The binder covers a patch of methionine–tRNA ligase built mostly from loops and strands, where hydrophobic side chains and exposed backbone lie alongside positively charged lysines and arginines. This version of the enzyme comes from Candidatus Kaiserbacteria bacterium RIFCSPLOWO2_01_FULL_51_21, and the binder is a helical miniprotein of 69 residues.

Target sequence: MEQEKKDLITLEDFKKVDLRIGTIRTAELVPNTDKLLRLLVDLGEEEPRQIIAGIAPFIPDPATLVGTQCVFVANMAPRELRGLVSSGMLLAARTKDGVFAFLRPTAELPVGTRLT

Starting binder: GEEELERRIEKIIESYVVSYGLLVNIDDPEELLEFAKDVLRDVADVYGDPEFVERFREYLERWVRRKLQ

The binder meets this patch with its first helix, the loop that follows, and an acidic stretch of its second helix. Each mutant is made from the running best, initially the starting binder, and compared with it. Nothing here was measured: both the structures and the effects on binding are computed predictions.

The first mutant combines V18F, L23I and P29L. The binder's Val18 rests against the target's Met76, Arg79 and Met89, while Pro29 has no lasting contact. Leu23, in the binder's loop, touches target Lys35, Gly54, Pro57 and Phe58, and its backbone hydrogen-bonds to Arg94. Predicted affinity falls, and the binder can no longer be placed reliably. Either interface mutation could have spoiled the fit, but the three changes cannot be separated.

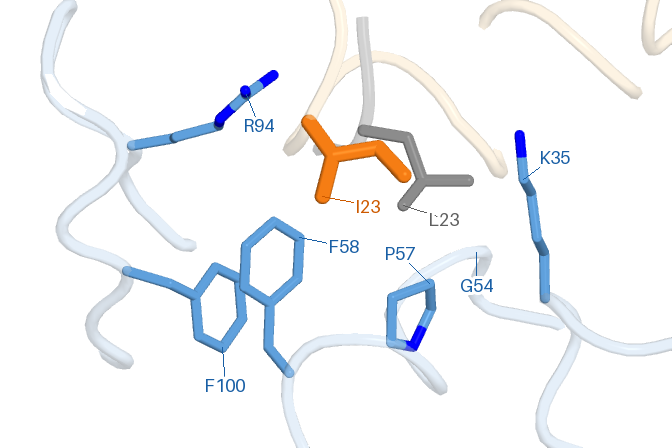
L23I beside target Lys35, Phe58 and Arg94, with the old side chain in gray, the new one in orange and target residues in blue. Throughout, dashed lines are the polar contacts of just the one model drawn; a bond that most other predictions lack is treated as absent in the text.

S15I, Y16F and Y20F each remove a hydroxyl from the first helix. There, Ser15 touches target Arg79 and Leu81, Tyr16 touches target Leu81, and Tyr20 lies against target Lys35 and Leu36. Computed binding goes down, with no dependable structure of the complex to explain why. Simply making this face more hydrophobic does not appear to be enough.

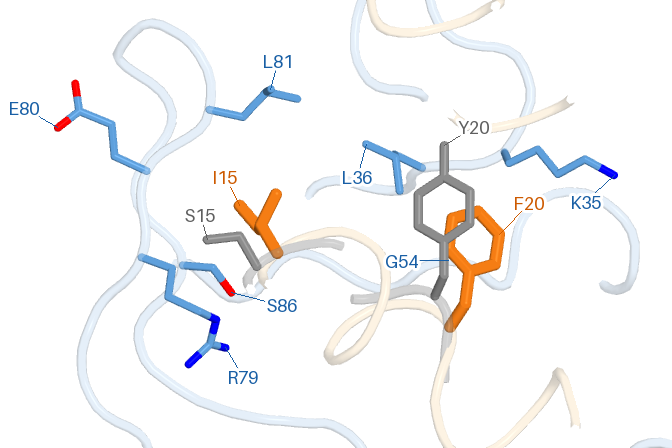
Y20F and S15I with target Lys35, Leu36, Arg79 and Leu81.

S19A changes a first-helix serine that touches the target's Leu81 and makes a backbone-to-backbone hydrogen bond with its Gly54. The predicted effect is about neutral, so the mutation is not kept. Alanine loses the Leu81 contact but retains the hydrogen bond, which needs no side chain and may be what matters more.

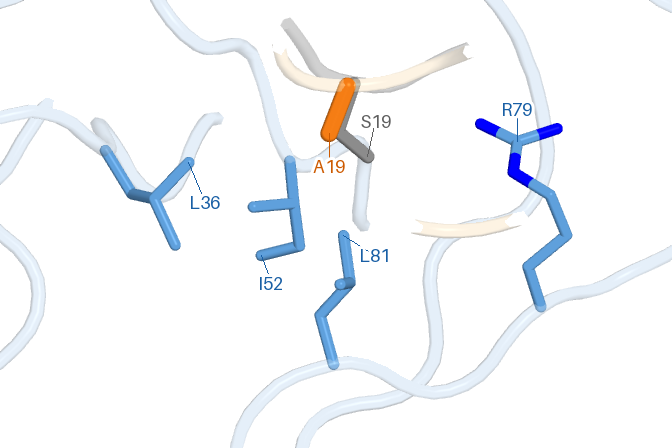
S19A among target Leu36, Ile52, Arg79 and Leu81.

In the binder's loop, L22P replaces a leucine that sits against target Ile55 and Ala92. Predicted affinity holds roughly level, and the starting design stays. Proline keeps both partners and also reaches target Phe100, suggesting that a compact ring can do the leucine's job.

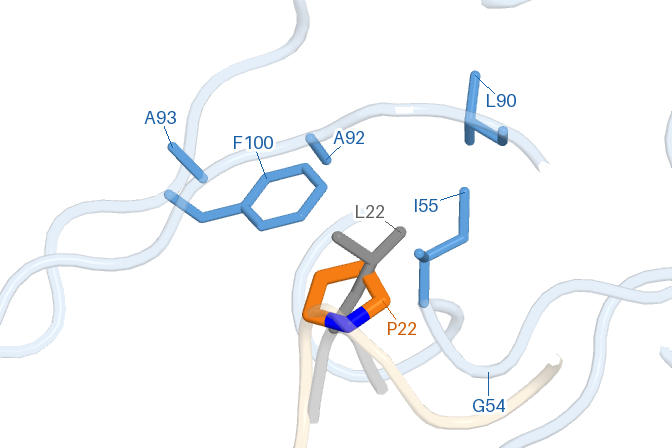
L22P near target Ile55, Ala92 and Phe100.

L22Y changes the same leucine, while E31D shortens a second-helix glutamate that forms a salt bridge with target Arg94. Computed binding is essentially unchanged, and neither is carried forward. The tyrosine spreads across target Ala53, Gly54, Ile55, Leu90, Ala92 and Phe100, and hydrogen-bonds to the Leu90 backbone. Binder Asp31 only grazes Arg94, while binder Arg41 gains a salt bridge to target Asp34. The gains and the loss may cancel.

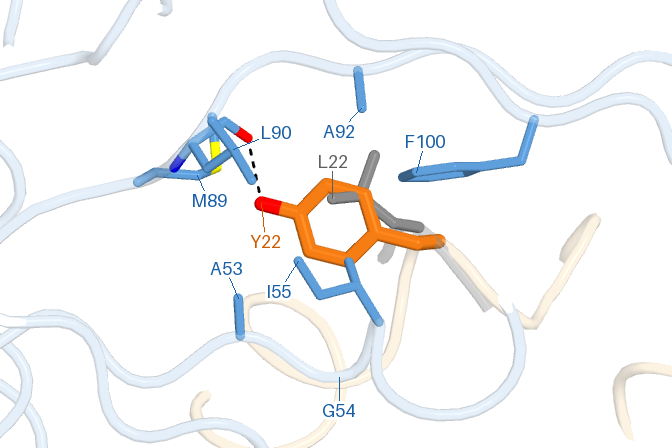
L22Y with target Ala53, Ile55, Leu90, Ala92 and Phe100.

Y16N and L23I alter the tyrosine that leans on target Leu81 and the loop leucine beside target Pro57 and Phe58. The predicted effect is negative, and no trustworthy bound arrangement emerges. Both mutants containing L23I have now fared poorly, which casts suspicion on it, though trading an aromatic ring for a small amide could equally be responsible here.

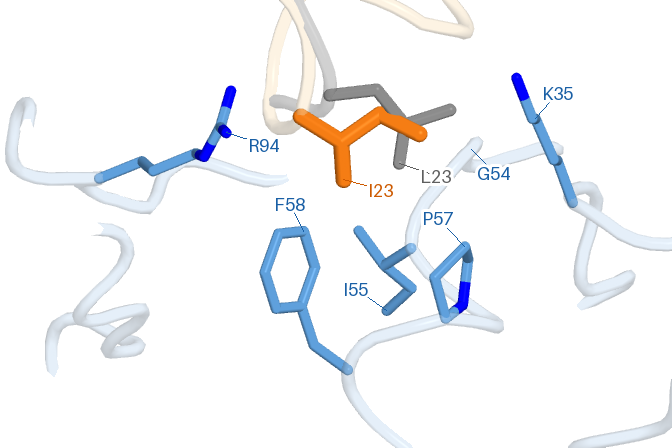
L23I beside target Gly54, Ile55, Pro57 and Phe58.

S19N and Y20W enlarge neighbours on the first helix: the serine bonded to target Gly54 and the tyrosine against target Lys35 and Leu36. Predicted affinity falls. The binder's position becomes uncertain, so there are no new contacts to read. One possibility is that the extra bulk holds the helix too far from the target's backbone.

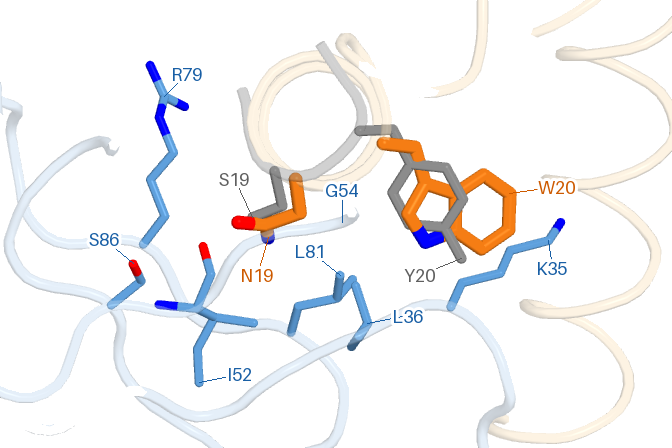
S19N and Y20W with target Lys35, Leu36, Ile52 and Gly54.

L22P returns at the leucine touching target Ile55 and Ala92, now with V46Y at a second-helix valine that contacts target Arg82. Computed binding goes up, making this the running best. Tyr46 lies against Arg82 and hydrogen-bonds to the backbone of target Gly83, while Pro22 only brushes the surface. Binder Ser15 gains a hydrogen bond to the backbone of target Glu80, and binder Leu23 shifts from target Lys35, Gly54 and Pro57 onto Ile55 and Ala92. Since L22P alone was neutral, the tyrosine probably supplies the gain, by itself or together with the proline.

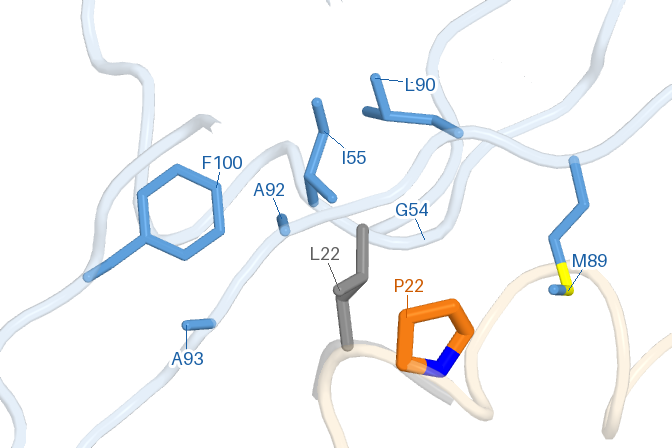
L22P near target Ile55, Met89, Leu90 and Ala92.

On this new background come S15H and V18Y. The serine contacts target Arg79 and the Glu80 backbone, and the valine sits among target Met76, Arg79 and Met89. The pair has a negative predicted effect. Histidine preserves the serine's contacts, but tyrosine loses Met89, and binder Ser19 gives up a hydrogen bond to the backbone of target Ile52. A large ring at position 18 may seat less well than valine.

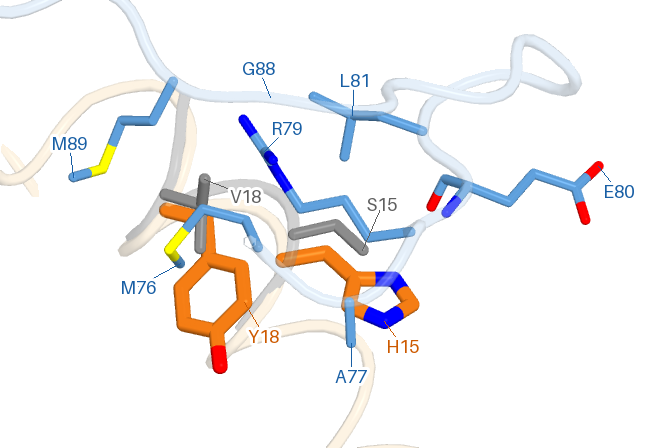
V18Y and S15H with target Met76, Arg79, Glu80 and Met89.

V18Y is next paired with Y46E, replacing the same valine and the tyrosine that engages target Arg82 and Gly83. Predicted affinity falls. Tyr18 hydrogen-bonds to target Arg79 but again misses Met89, and Glu46 touches Arg82 without a salt bridge or the Gly83 bond. Binder Ser19 again loses its bond to target Ile52, and binder Leu23 leaves target Ala92. The repeated losses point toward Tyr18, although removing Tyr46 may also cost something.

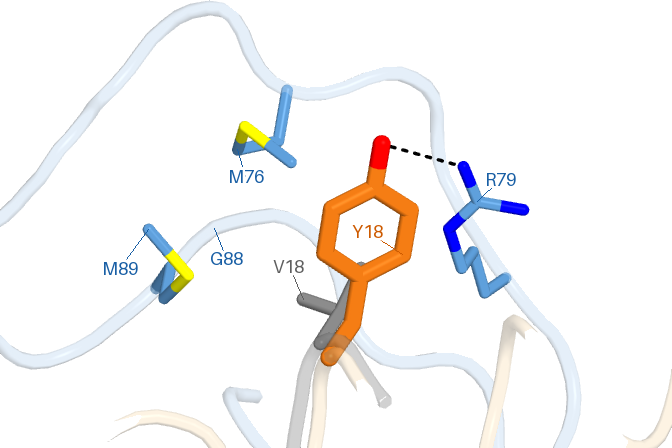
V18Y among target Met76, Arg79, Gly88 and Met89.

L23V trims the loop leucine, now against target Ile55, Ala92 and Phe100, and D45E lengthens a second-helix aspartate salt-bridged to target Arg82. Predicted affinity rises, and both mutations join the running best. Val23 touches target Ile55, Phe58 and Phe100 and keeps its backbone bond to Arg94, while Glu45 retains the salt bridge. Binder Pro22 settles onto target Ile55 and Leu90, and binder Tyr46 moves its hydrogen bond from Gly83 to the Arg82 backbone. A smaller side chain may let the loop sit closer, but neither mutation was tested alone.

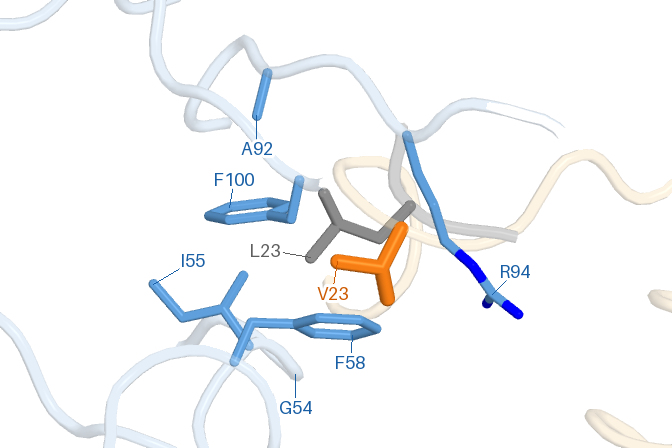
L23V with target Ile55, Phe58, Arg94 and Phe100.

S15K and D27R both add positive charge. Binder Ser15 touches target Arg79 and Leu81 and bonds to the Glu80 backbone, while Asp27, in the binder's loop, lies close to the like-charged target Glu4. Computed binding goes down sharply. Lys15 keeps the backbone bond and stays against Arg79 but leaves Leu81, and Arg27 finds no stable partner. Binder Ser19 and Tyr46 lose their bonds to the backbones of target Ile52 and Arg82. Repulsion from this basic surface is a plausible cause.

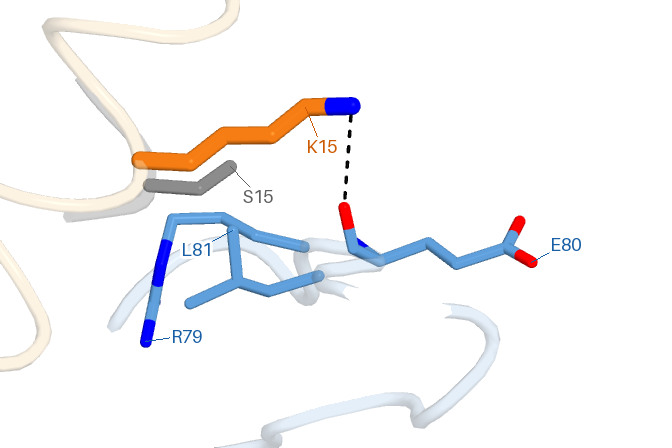
S15K beside target Arg79, Glu80 and Leu81.

S19A is tried again, on a serine that now hydrogen-bonds to the backbones of both target Ile52 and Gly54. This time the predicted effect is positive, and alanine is kept. Its methyl group rests on Ile52 and the Gly54 bond survives, although binder Tyr20 loses contact with Gly54 and binder Asp42 loses a backbone bond to target Arg82. Burying a hydroxyl here may cost more than its hydrogen bond repays. The same mutation was neutral earlier, so its value seems to depend on the surrounding interface.

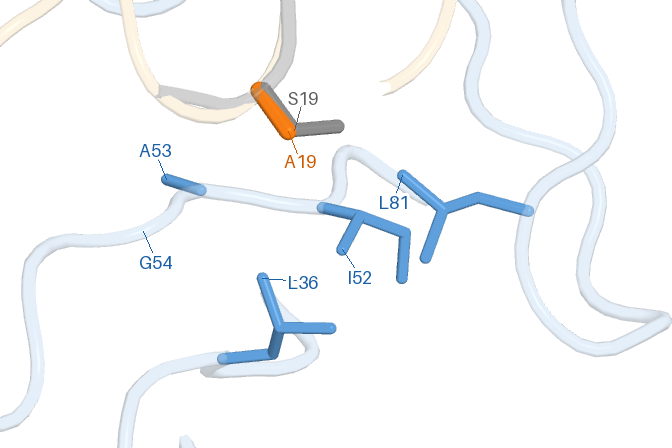
S19A near target Ile52, Ala53 and Gly54.

I9F, S15A and G21A all fall in the first helix. Ile9 and Gly21 have no persistent target contact, while Ser15 meets target Arg79, Glu80 and Leu81. Computed binding goes up, and all three are carried forward. Ala15 gives up the Glu80 hydrogen bond but stays against Arg79 and Leu81, Ala21 reaches target Met89, and Phe9 remains out of contact. Binder Asp42 also regains its backbone bond to target Arg82. The new packing and alanine's preference for helices could both help, but the credit cannot be divided.

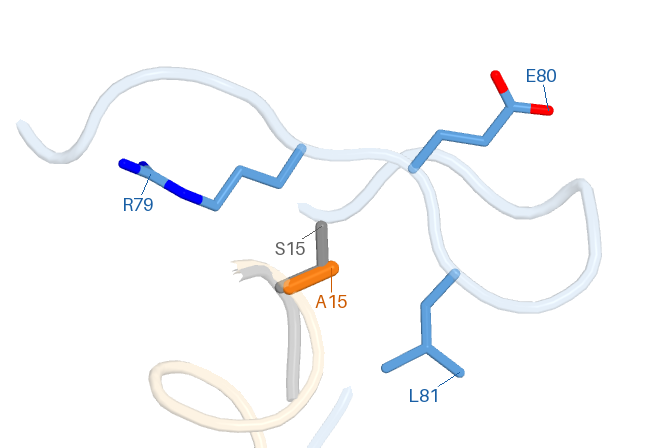
S15A beside target Arg79, Glu80 and Leu81.

A21P changes the new alanine at the end of the first helix, where it touches target Met89. The predicted effect is strongly negative. Proline contacts target Gly54 and Phe100 instead, binder Pro22 leaves target Ile55 and Leu90, and binder Val23 also loses Ile55. New contacts elsewhere, including a salt bridge from binder Glu14 to target Arg79, do not compensate. With a restricted backbone and no amide hydrogen, proline probably distorts the turn into the loop.

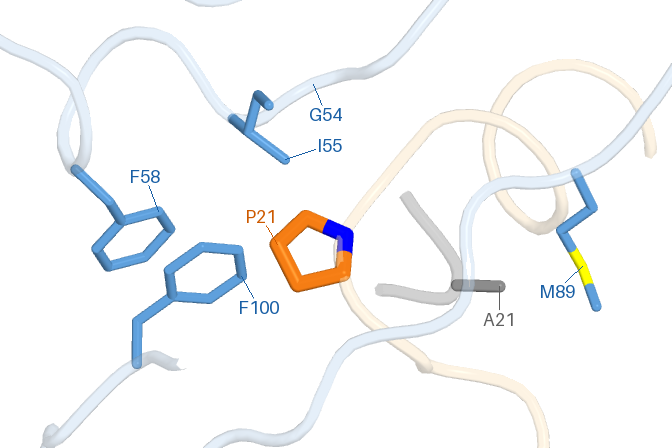
A21P with target Gly54, Ile55, Met89 and Phe100.

P22W and D28E change the loop proline that lies on target Ile55 and Leu90, and a loop aspartate salt-bridged to target Lys96. Predicted affinity falls. Tryptophan lands on target Met89, Leu91 and Ala92, while Glu28 loses the salt bridge and merely skims target Met1. Binder Ala19 parts from target Ile52, and binder Val23 from target Phe100. The bulky ring may displace its neighbours, and the lost charge pair may add to the cost.

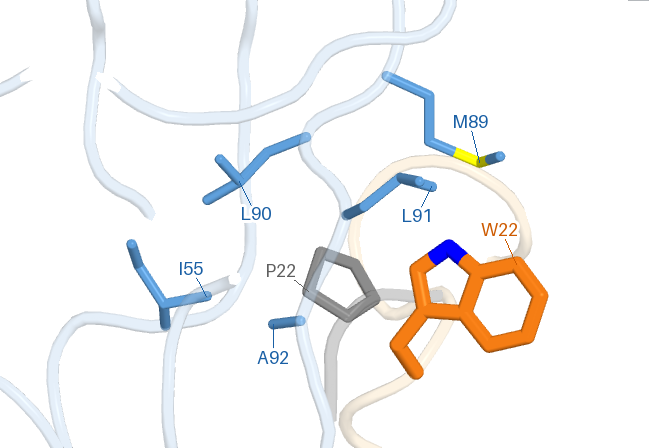
P22W among target Ile55, Met89, Leu90, Leu91 and Ala92.

The best design overall carries I9F, S15A, S19A, G21A, L22P, L23V, D45E and V46Y. Its predicted binding is far better than that of the start, and its interface is modelled with confidence.

Final binder: GEEELERRFEKIIEAYVVAYAPVVNIDDPEELLEFAKDVLRDVAEYYGDPEFVERFREYLERWVRRKLQ

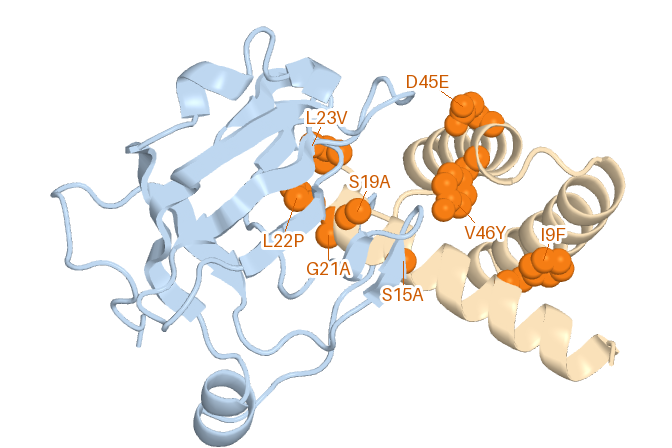
The whole final complex, with the target in pale blue, the binder in pale orange and side chains that differ from the start as orange spheres.

Against this target, the predictions favor small nonpolar side chains where the binder's first helix runs into its loop: alanine at 15, 19 and 21, valine at 18 and 23, and proline at 22. Together they cover the target's Ile52, Ile55, Phe58, Met76, Leu81, Met89, Leu90 and Phe100, while the binder's backbone at 19 and 23 bonds to target Gly54 and Arg94. Binder Tyr16 and Tyr20 flank this core and seem worth keeping, though neither was changed alone.

Around the core, the predictions favor acids facing the target's bases: binder Asp28 for Lys96, Asp38 for Lys35, and Asp42 and Glu45 for Arg82, with binder Tyr46 lying against that same arginine. The clearest thing to avoid is proline at binder position 21. On the evidence of combined mutations only, the predictions also disfavor positive charge at 15 and 27, aromatic rings at 18, larger residues at 19 and 20, tryptophan at 22 and isoleucine at 23.